# Trying changes on a helical minibinder against gamma-SNAP

The target was gamma-soluble NSF attachment protein (gamma-SNAP) from Poaceae, the grass family; the stretch used may be a single domain. SNAP proteins help the ATPase NSF take SNARE complexes apart.

Target: VPCVQAYLSAIIIYLYAHDFQQAQKCYNDCSEVQGFLSSDQNRCAMKLLSAYEEGDAEEIKRAAQSSAINHLDHVVIRLARKLPTGDLQAIKKDVGGDDGDSLDEDDLT

Starting design, a 90-residue minibinder: GKEKEEEEEKEVEILIELKKRLFDIFKRILNKADNPRAEDFAERFEKKVERELKKNGEDLFRVILAFLRFFAEELLELLDKEEEEERRRR

The two are predicted to dock like this:
Amino acid sequence: VPCVQAYLSAIIIYLYAHDFQQAQKCYNDCSEVQGFLSSDQNRCAMKLLSAYEEGDAEEIKRAAQSSAINHLDHVVIRLARKLPTGDLQAIKKDVGGDDGDSLDEDDLT
Amino acid sequence: GKEKEEEEEKEVEILIELKKRLFDIFKRILNKADNPRAEDFAERFEKKVERELKKNGEDLFRVILAFLRFFAEELLELLDKEEEEERRRR
């Protein structure tokens, strides 16, 4: 159990660092550990990796809010909330920009 | 028994690989941002991990989590700095 949380945390960090190849390799290596293979953390990691492979930004956001991630260290949870969704195409920009733009607090000063 | 020792060896292998790869990745990120902390961070990080690994027989899980938390904190700090610089350019 403790190792599965560490494995998921590592995969999130690799994804944040724009290294999908290393995240995939880490997942494959950890899947040889029996406790990880049957865990919720494995399922969450698999969903994240698949979403990145498909370039599905909405699925990445959904998987990042899963229960398995909420059991991680708070710092890692915050990092997962900021996972890049445009590194397959444009790195700096959030994917989509679905959030309307207008009326951005502007602050009225 | 033997199965337990093999599982522990596998977990140690994974930890060592994680250390190497995350270390390389972070150093690349700091160098790309031209951040002088890259060298300082590398030394602090390596010493911290070595100390935790020496205690690993009891708390391998703790070593891994502390290492990952420390790494995540550094990444979040870099992100906050980039956001501030972007704001100033406007």
């Amino acid at each position: 159990v403790p190792c599965v949380q560490a494995y998921l945390s590592a995969i999130i960090i690799y994804l944040y660092a724009h290294d999908f190849q290393q995240a995939q390799k880490c997942y494959n290596d950890c899947s040889e550990v029996q406790g990880f293979l049957s865990s919720d953390q494995n399922r969450c990691a698999m969903k994240l990796l698949s979403a990145y492979e498909e370039g599905d930004a909405e699925e990445i956001k959904r998987a990042a809010q899963s229960s398995a991630i909420n059991h991680l260290d708070h710092v890692v949870i915050r990092l997962a909330r900021k996972l890049p969704t445009g590194d397959l195409q444009a790195i700096k920009k959030d994917v989509g920009g679905d959030d309307g733009d207008s009326l951005d607090e502007d602050d009225l000063t | 028994g033997k199965e337990k020792e093999e599982e522990e060896e596998k977990e140690v292998e994974i930890l060592i690989e994680l250390k190497k790869r995350l270390f390389d990745i972070f150093k690349r990120i700091l160098n790309k941002a031209d951040n002088p902390r890259a060298e300082d961070f590398a030394e602090r990080f390596e010493k911290k991990v070595e100390r935790e690994l020496k205690k690993n027989g009891e708390d391998l899980f703790r070593v891994i989590l502390a290492f990952l938390r420390f790494f995540a904190e550094e990444l979040l700090e870099l992100l906050d700095k980039e956001e501030e610089e972007e704001r100033r350019r406007r």

The starting design laid two of its helices, the first and the third, against the target. On helix 1, I14, L18, L22 and I25 met a greasy, aromatic strip of the target that included Y7, A10 and Y14, while K10 paired with the target's E32 and E17 with its K25. On helix 3, F61 sat by P2 and C3, I64, L65 and L68 gathered around A6, R69 formed a salt bridge with D73, and L75, L76 and L79 covered the far end near Y16, L79 and K82 of the target.

Every structure here was modelled, and every effect on binding was read from the model's own judgement of the interface; nothing was measured in a lab. Each variant was compared with the template, the best design up to that point.

1. The first variant carried one change, I64M, on helix 3, where I64 rested against the target's A6. The result was a predicted gain, and M64 entered the template. The new side chain touched Y7 as well as A6. Methionine is long, flexible and still greasy, which probably let it reach the extra residue.

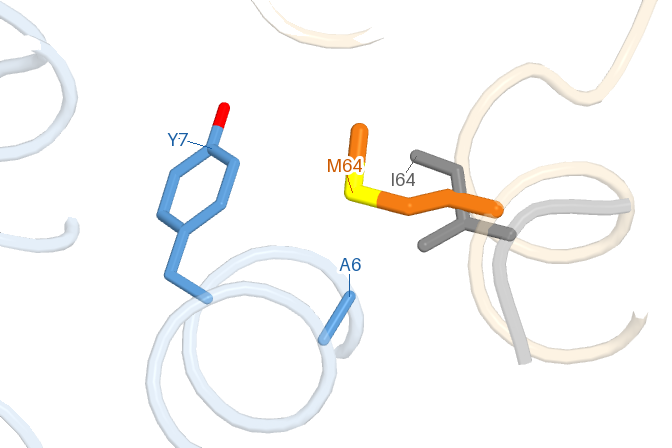
Close-up of I64M with target residues A6 and Y7; the old side chain is gray, the new one orange and the target's residues blue. Each close-up shows one of several predicted models, with close polar atoms joined by dashes; the text follows the consensus of the predictions, so the two can differ.

2. Next came E11N with L22F, both on helix 1. E11 had only slight contact with the target's Y7 and V33, whereas L22 lay against I13 and Y14. Predicted affinity was far lower, and the template stayed as it was. The model could not place this variant reliably, so there were no new contacts to read, and the pair alone could not show which change did the harm.

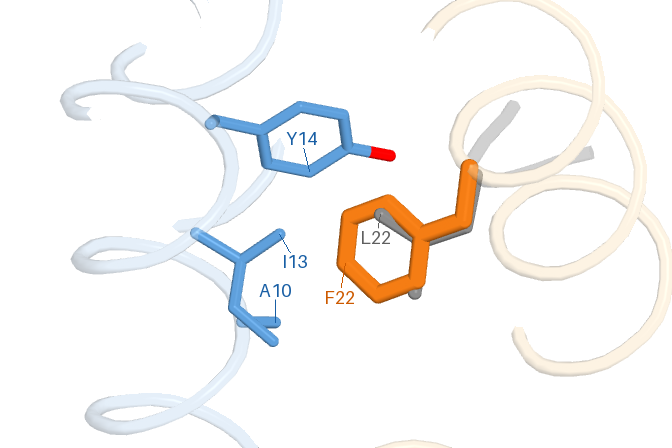
Close-up of L22F with target residues A10, I13 and Y14.

3. L75P was tried by itself. L75, on helix 3, touched the target's Y16 and L79. This was a large predicted loss, with no dependable placement of the binder, and the template was kept. Proline fits poorly within a helix, so the likely trouble was a disturbed helix 3 as much as a lost greasy contact.

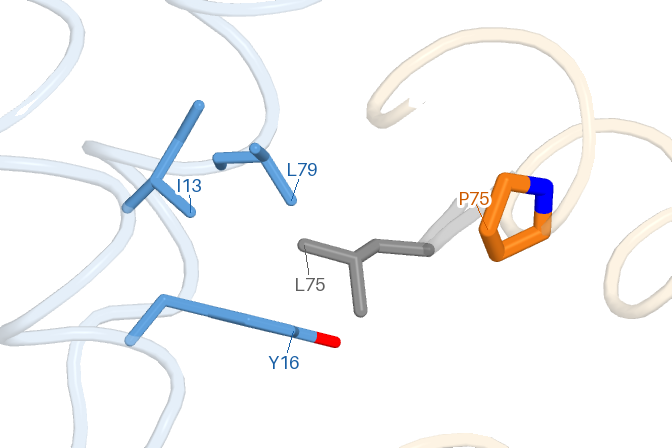
Close-up of L75P with target residues I13, Y16 and L79.

4. Three changes arrived together: E11N again, I25T and L76E. E11 still had its slight contact with Y7 and V33, I25 touched Y14 and D19, and L76 on helix 3 lay against the target's R78 and L79. The set was expected to help, and all three changes joined the template. N11 now met C3 and hydrogen-bonded to Y7, T25 kept Y14, and E76 formed salt bridges with R78 and K82. Nearby, R21 gave up Y14 and Q22 but gained a salt bridge with D29. Placing a negative charge between two positive ones is a plausible source of the gain, though the three changes were not separated.

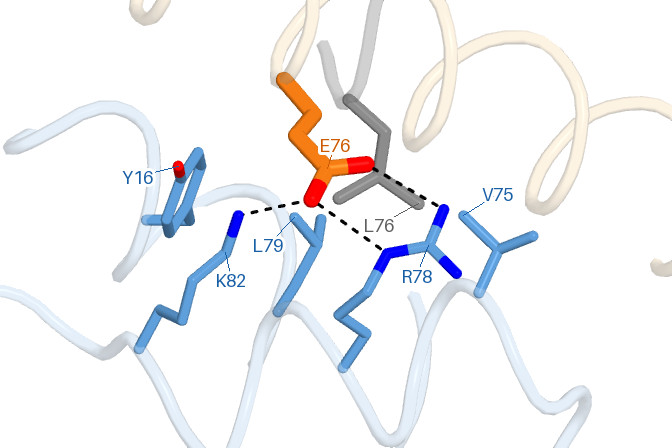
Close-up of L76E with target residues Y16, V75, R78, L79 and K82.

5. L15N and F61V followed. L15, on helix 1, touched the target's Y7; F61, on helix 3, touched P2 and C3. Predicted affinity fell sharply, the pose was unreliable, and the template did not move. One possible reason is that asparagine put a polar group where a greasy one had faced Y7, but the two changes were made together.

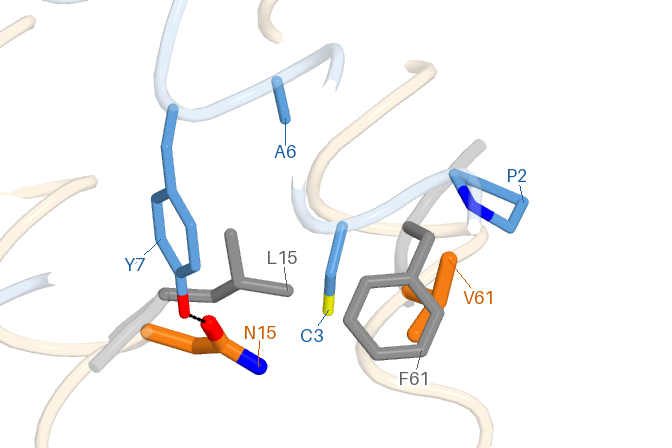
Close-up of F61V and L15N with target residues P2, C3, A6 and Y7.

6. On helix 3, L68M was joined by E76R. L68 filled a pocket lined by the target's A6, A10 and I13, and E76 held its salt bridges with R78 and K82. The variant was expected to hurt badly, again without a trustworthy pose, and the template remained. Arginine would bring a positive charge towards two others, which may explain much of the loss; the part played by L68M is unknown.

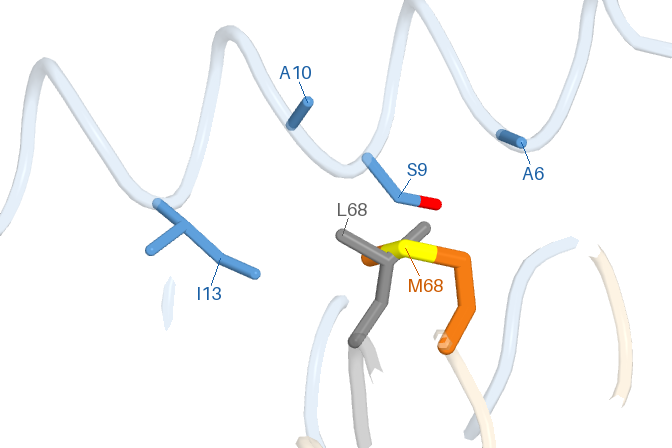
Close-up of L68M with target residues A6, S9, A10 and I13.

7. Helix 1 then took I14V and L22S. I14 touched the target's Y7, C30 and V33; L22 touched I13 and Y14, and its backbone hydrogen-bonded to Y14. The prediction was essentially unchanged, so the template stayed. V14 lost V33, while S22 lost its contact with I13 but added a side-chain hydrogen bond to Y14. That new bond may have offset the lost greasy surface.

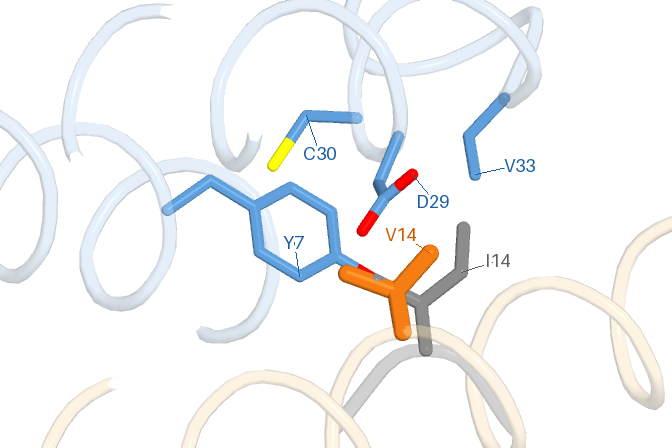
Close-up of I14V with target residues Y7, D29, C30 and V33.

8. R69L and E73H were both on helix 3. R69 held a salt bridge with the target's D73 and also touched V75 and H74, while E73 touched V75. Predicted affinity was far lower, no pose could be relied on, and the template was unchanged. Leucine carries no charge to answer D73, a likely part of the cost, although E73H was not tested apart from it.

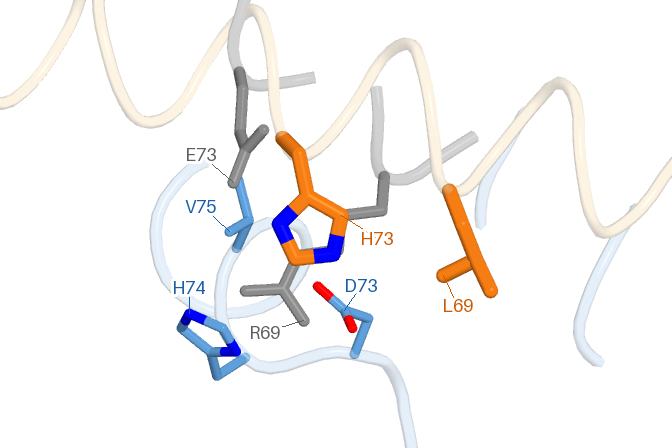
Close-up of R69L and E73H with target residues D73, H74 and V75.

9. Another variant combined M64V with R69F. In the current template M64 only grazed the target's A6, and R69 still had its salt bridge with D73. Here too the predicted loss was large, and neither change was kept. This time the pose could be read: V64 had no lasting contact, and F69 touched D73 and V76 but could not form the salt bridge. Losing that charge pairing again looks like a reasonable explanation.

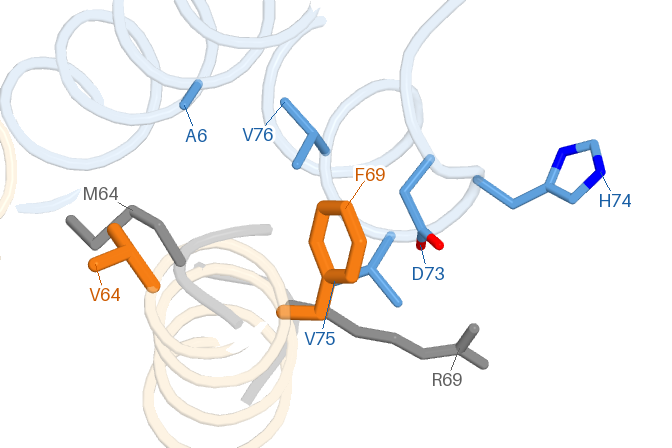
Close-up of R69F and M64V with target residues A6, D73, H74, V75 and V76.

10. L22M, R28K and F71Y were made together. L22 sat against the target's I13 and Y14, R28 paired with D19, and F71 had a faint contact with I13. The model saw no real difference, and the template stood. M22 added A10, and Y71 met I13 more firmly, but K28 lost its partner D19. Small gains and one lost charge pair may simply have cancelled.

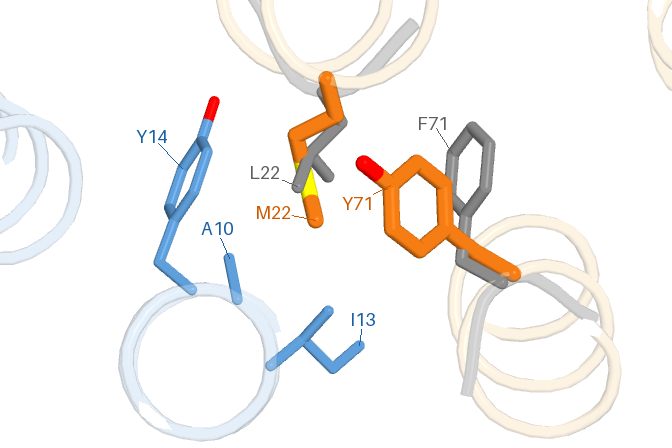
Close-up of L22M and F71Y with target residues A10, I13 and Y14.

11. L22F was now tested alone, from the same L22 contacts with I13 and Y14. It gave a predicted loss, plain but not extreme, and was not carried forward. F22 actually touched more of the target, adding A10. Meanwhile N11 lost its hydrogen bond to Y7, L15 lost Y7 and L18 lost A10. The bulkier aromatic ring probably pushed its neighbours out of place.

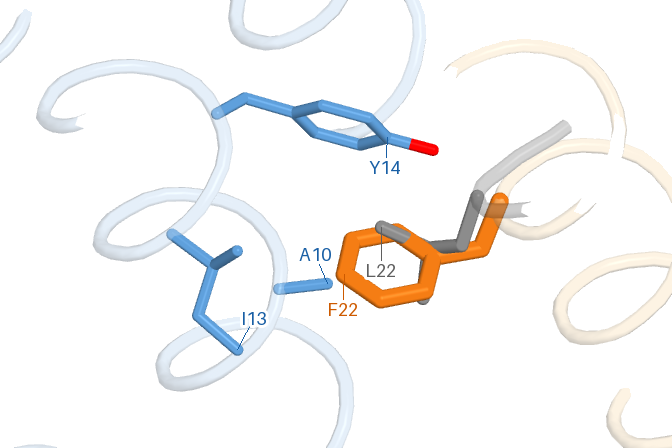
Close-up of L22F with target residues A10, I13 and Y14.

12. L18M on helix 1 was paired with F61Q on helix 3. L18 touched the target's Y7, A10 and C26; F61 touched P2 and C3. Predicted affinity was higher, and both changes entered the template. M18 exchanged C26 for A6, Q61 kept only C3, and E7 gained a hydrogen bond to the backbone of Q34. That bond may have contributed, but the contacts do not say which change mattered more.

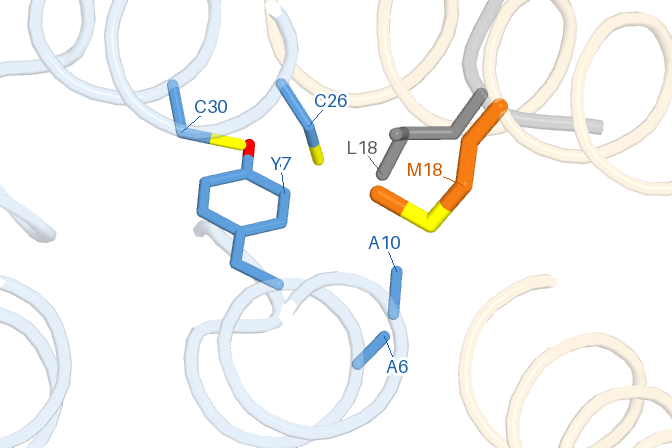
Close-up of L18M with target residues A6, Y7, A10, C26 and C30.

13. Two trims on helix 1 came next, E8D and L15A. E8 hydrogen-bonded to the backbone of the target's V1, and L15 touched C3 and Y7. The outcome was level with the template, which was kept. Neither D8 nor A15 held a steady contact, and E7 lost its bond to Q34, yet L60 picked up C3 and M64 picked up A6 and Y7. Those greasy contacts may have made up for the shorter side chains.

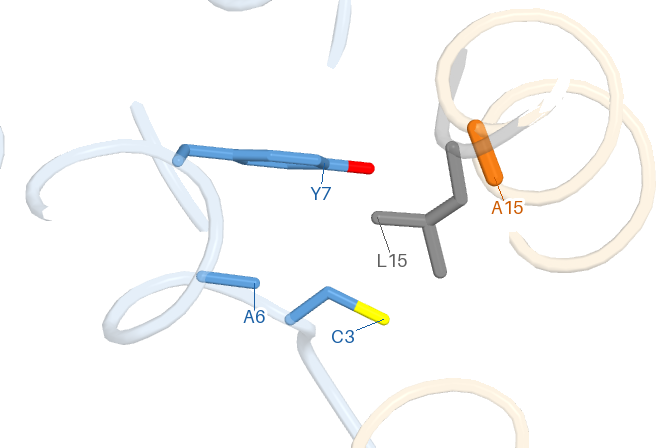
Close-up of L15A with target residues C3, A6 and Y7.

14. T25Y, R69I and A72F formed a triple change. T25 touched the target's Y14, R69 bridged to D73, and A72 sat against I13 and L79. The variant was expected to hurt severely, the binder had no reliable placement, and the template stayed. Isoleucine, like the other uncharged residues tried at 69, cannot pair with D73, though the larger side chains at 25 and 72 may share the blame.

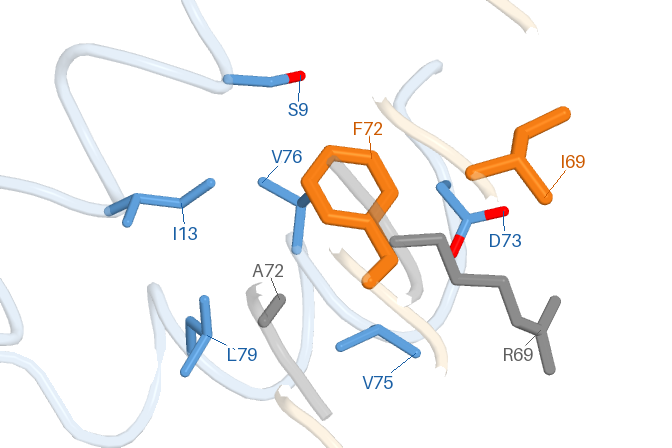
Close-up of A72F and R69I with target residues S9, I13, D73, V75, V76 and L79.

15. L22F returned, now with F23E beside it. L22 touched the target's Y14, and F23 had no steady contact. Predicted affinity was lower, and the template was retained. F22 again reached A10, I13 and Y14, while E23 touched nothing. K10 lost its packing against E32, N11 its hydrogen bond to Y7, and I14 its contact with C30. As before, the larger ring seems to have cost its neighbours more than it added.

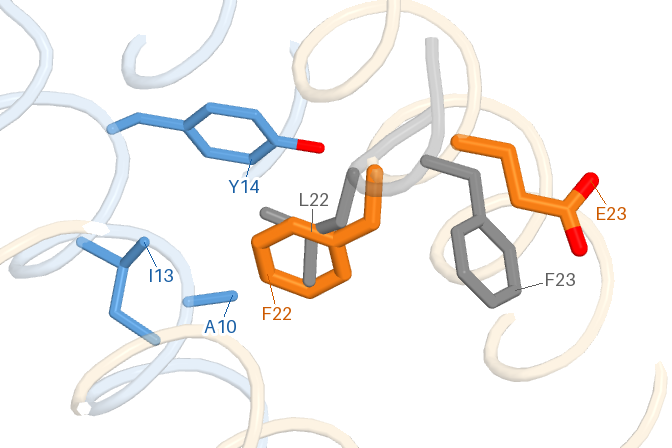
Close-up of L22F and F23E with target residues A10, I13 and Y14.

16. At the end of helix 3, L79A was combined with D80R. The binder's L79 touched the target's Y16; D80 hydrogen-bonded to Y16 and bridged to K82. The result was a large predicted gain, and both changes joined the template. A79 kept only a trace of Y16, and R80 touched nothing lasting. E76 lost several contacts, including its bridge to K82, while F26 and L75 both gained I13. The smaller alanine may have let L75 settle closer, but the contacts do not fully account for so large a gain.

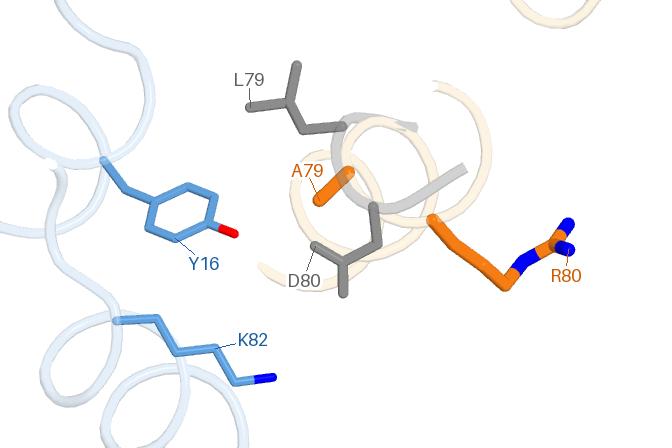
Close-up of D80R and L79A with target residues Y16 and K82.

17. R21S and L22F shared the next variant. R21 had a salt bridge with the target's D29, though it also lay near the like-charged K25; L22 touched Y14. This was a large predicted loss, and the template held. S21 hydrogen-bonded to Y14 and Q22, and F22 touched A10, I13 and Y14, but E7, E8 and N11 lost contacts with Q34, V1 and P2. Serine has no charge to offer D29, which probably added to the cost already seen with L22F.

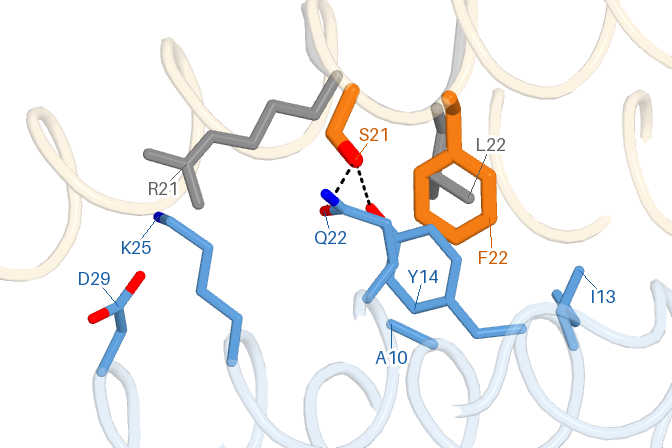
Close-up of R21S and L22F with target residues A10, I13, Y14, Q22, K25 and D29.

The template left standing was the best design overall, with a large predicted gain over the start. It carried E11N, L18M, I25T, F61Q, I64M, L76E, L79A and D80R.

Final design: GKEKEEEEEKNVEILIEMKKRLFDTFKRILNKADNPRAEDFAERFEKKVERELKKNGEDLQRVMLAFLRFFAEELEELARKEEEEERRRR

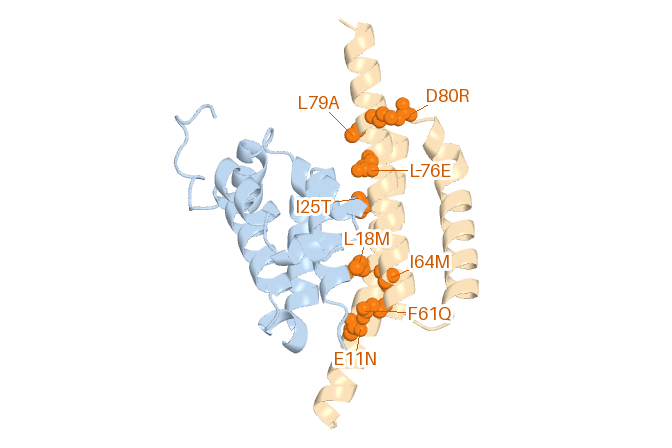
The whole final complex, with the target pale blue, the binder pale orange, and the side chains that differ from the start shown as orange spheres.

What, then, did the predictions favor for this target? They favored a greasy center with charges matched around it. On helix 1, I14, L15 and M18 lay along Y7 and its neighbours; valine at 14 and alanine at 15 appeared in variants that broke even, so those sites looked tolerant of trimming, whereas asparagine at 15 came with a large loss. Position 22 accepted leucine, and serine or methionine in level combinations, but phenylalanine was predicted to hurt alone and in every pairing. More contact there was not better contact. On helix 3, L68 and L75 filled the greasy stretch around A10, I13 and Y16, and proline at 75 was clearly to be avoided.

Around that center, charge was the guide. Position 69 was best left as arginine facing D73: leucine, phenylalanine and isoleucine all came with large predicted losses, though never tested alone. A negative residue at 76 suited R78, and R21 suited D29, both with the same caution about combined changes. Asparagine at 11 could hydrogen-bond near the start of the target. At the end of helix 3, a small residue at 79 with arginine at 80 was strongly favored as a pair, for reasons the contacts only partly show.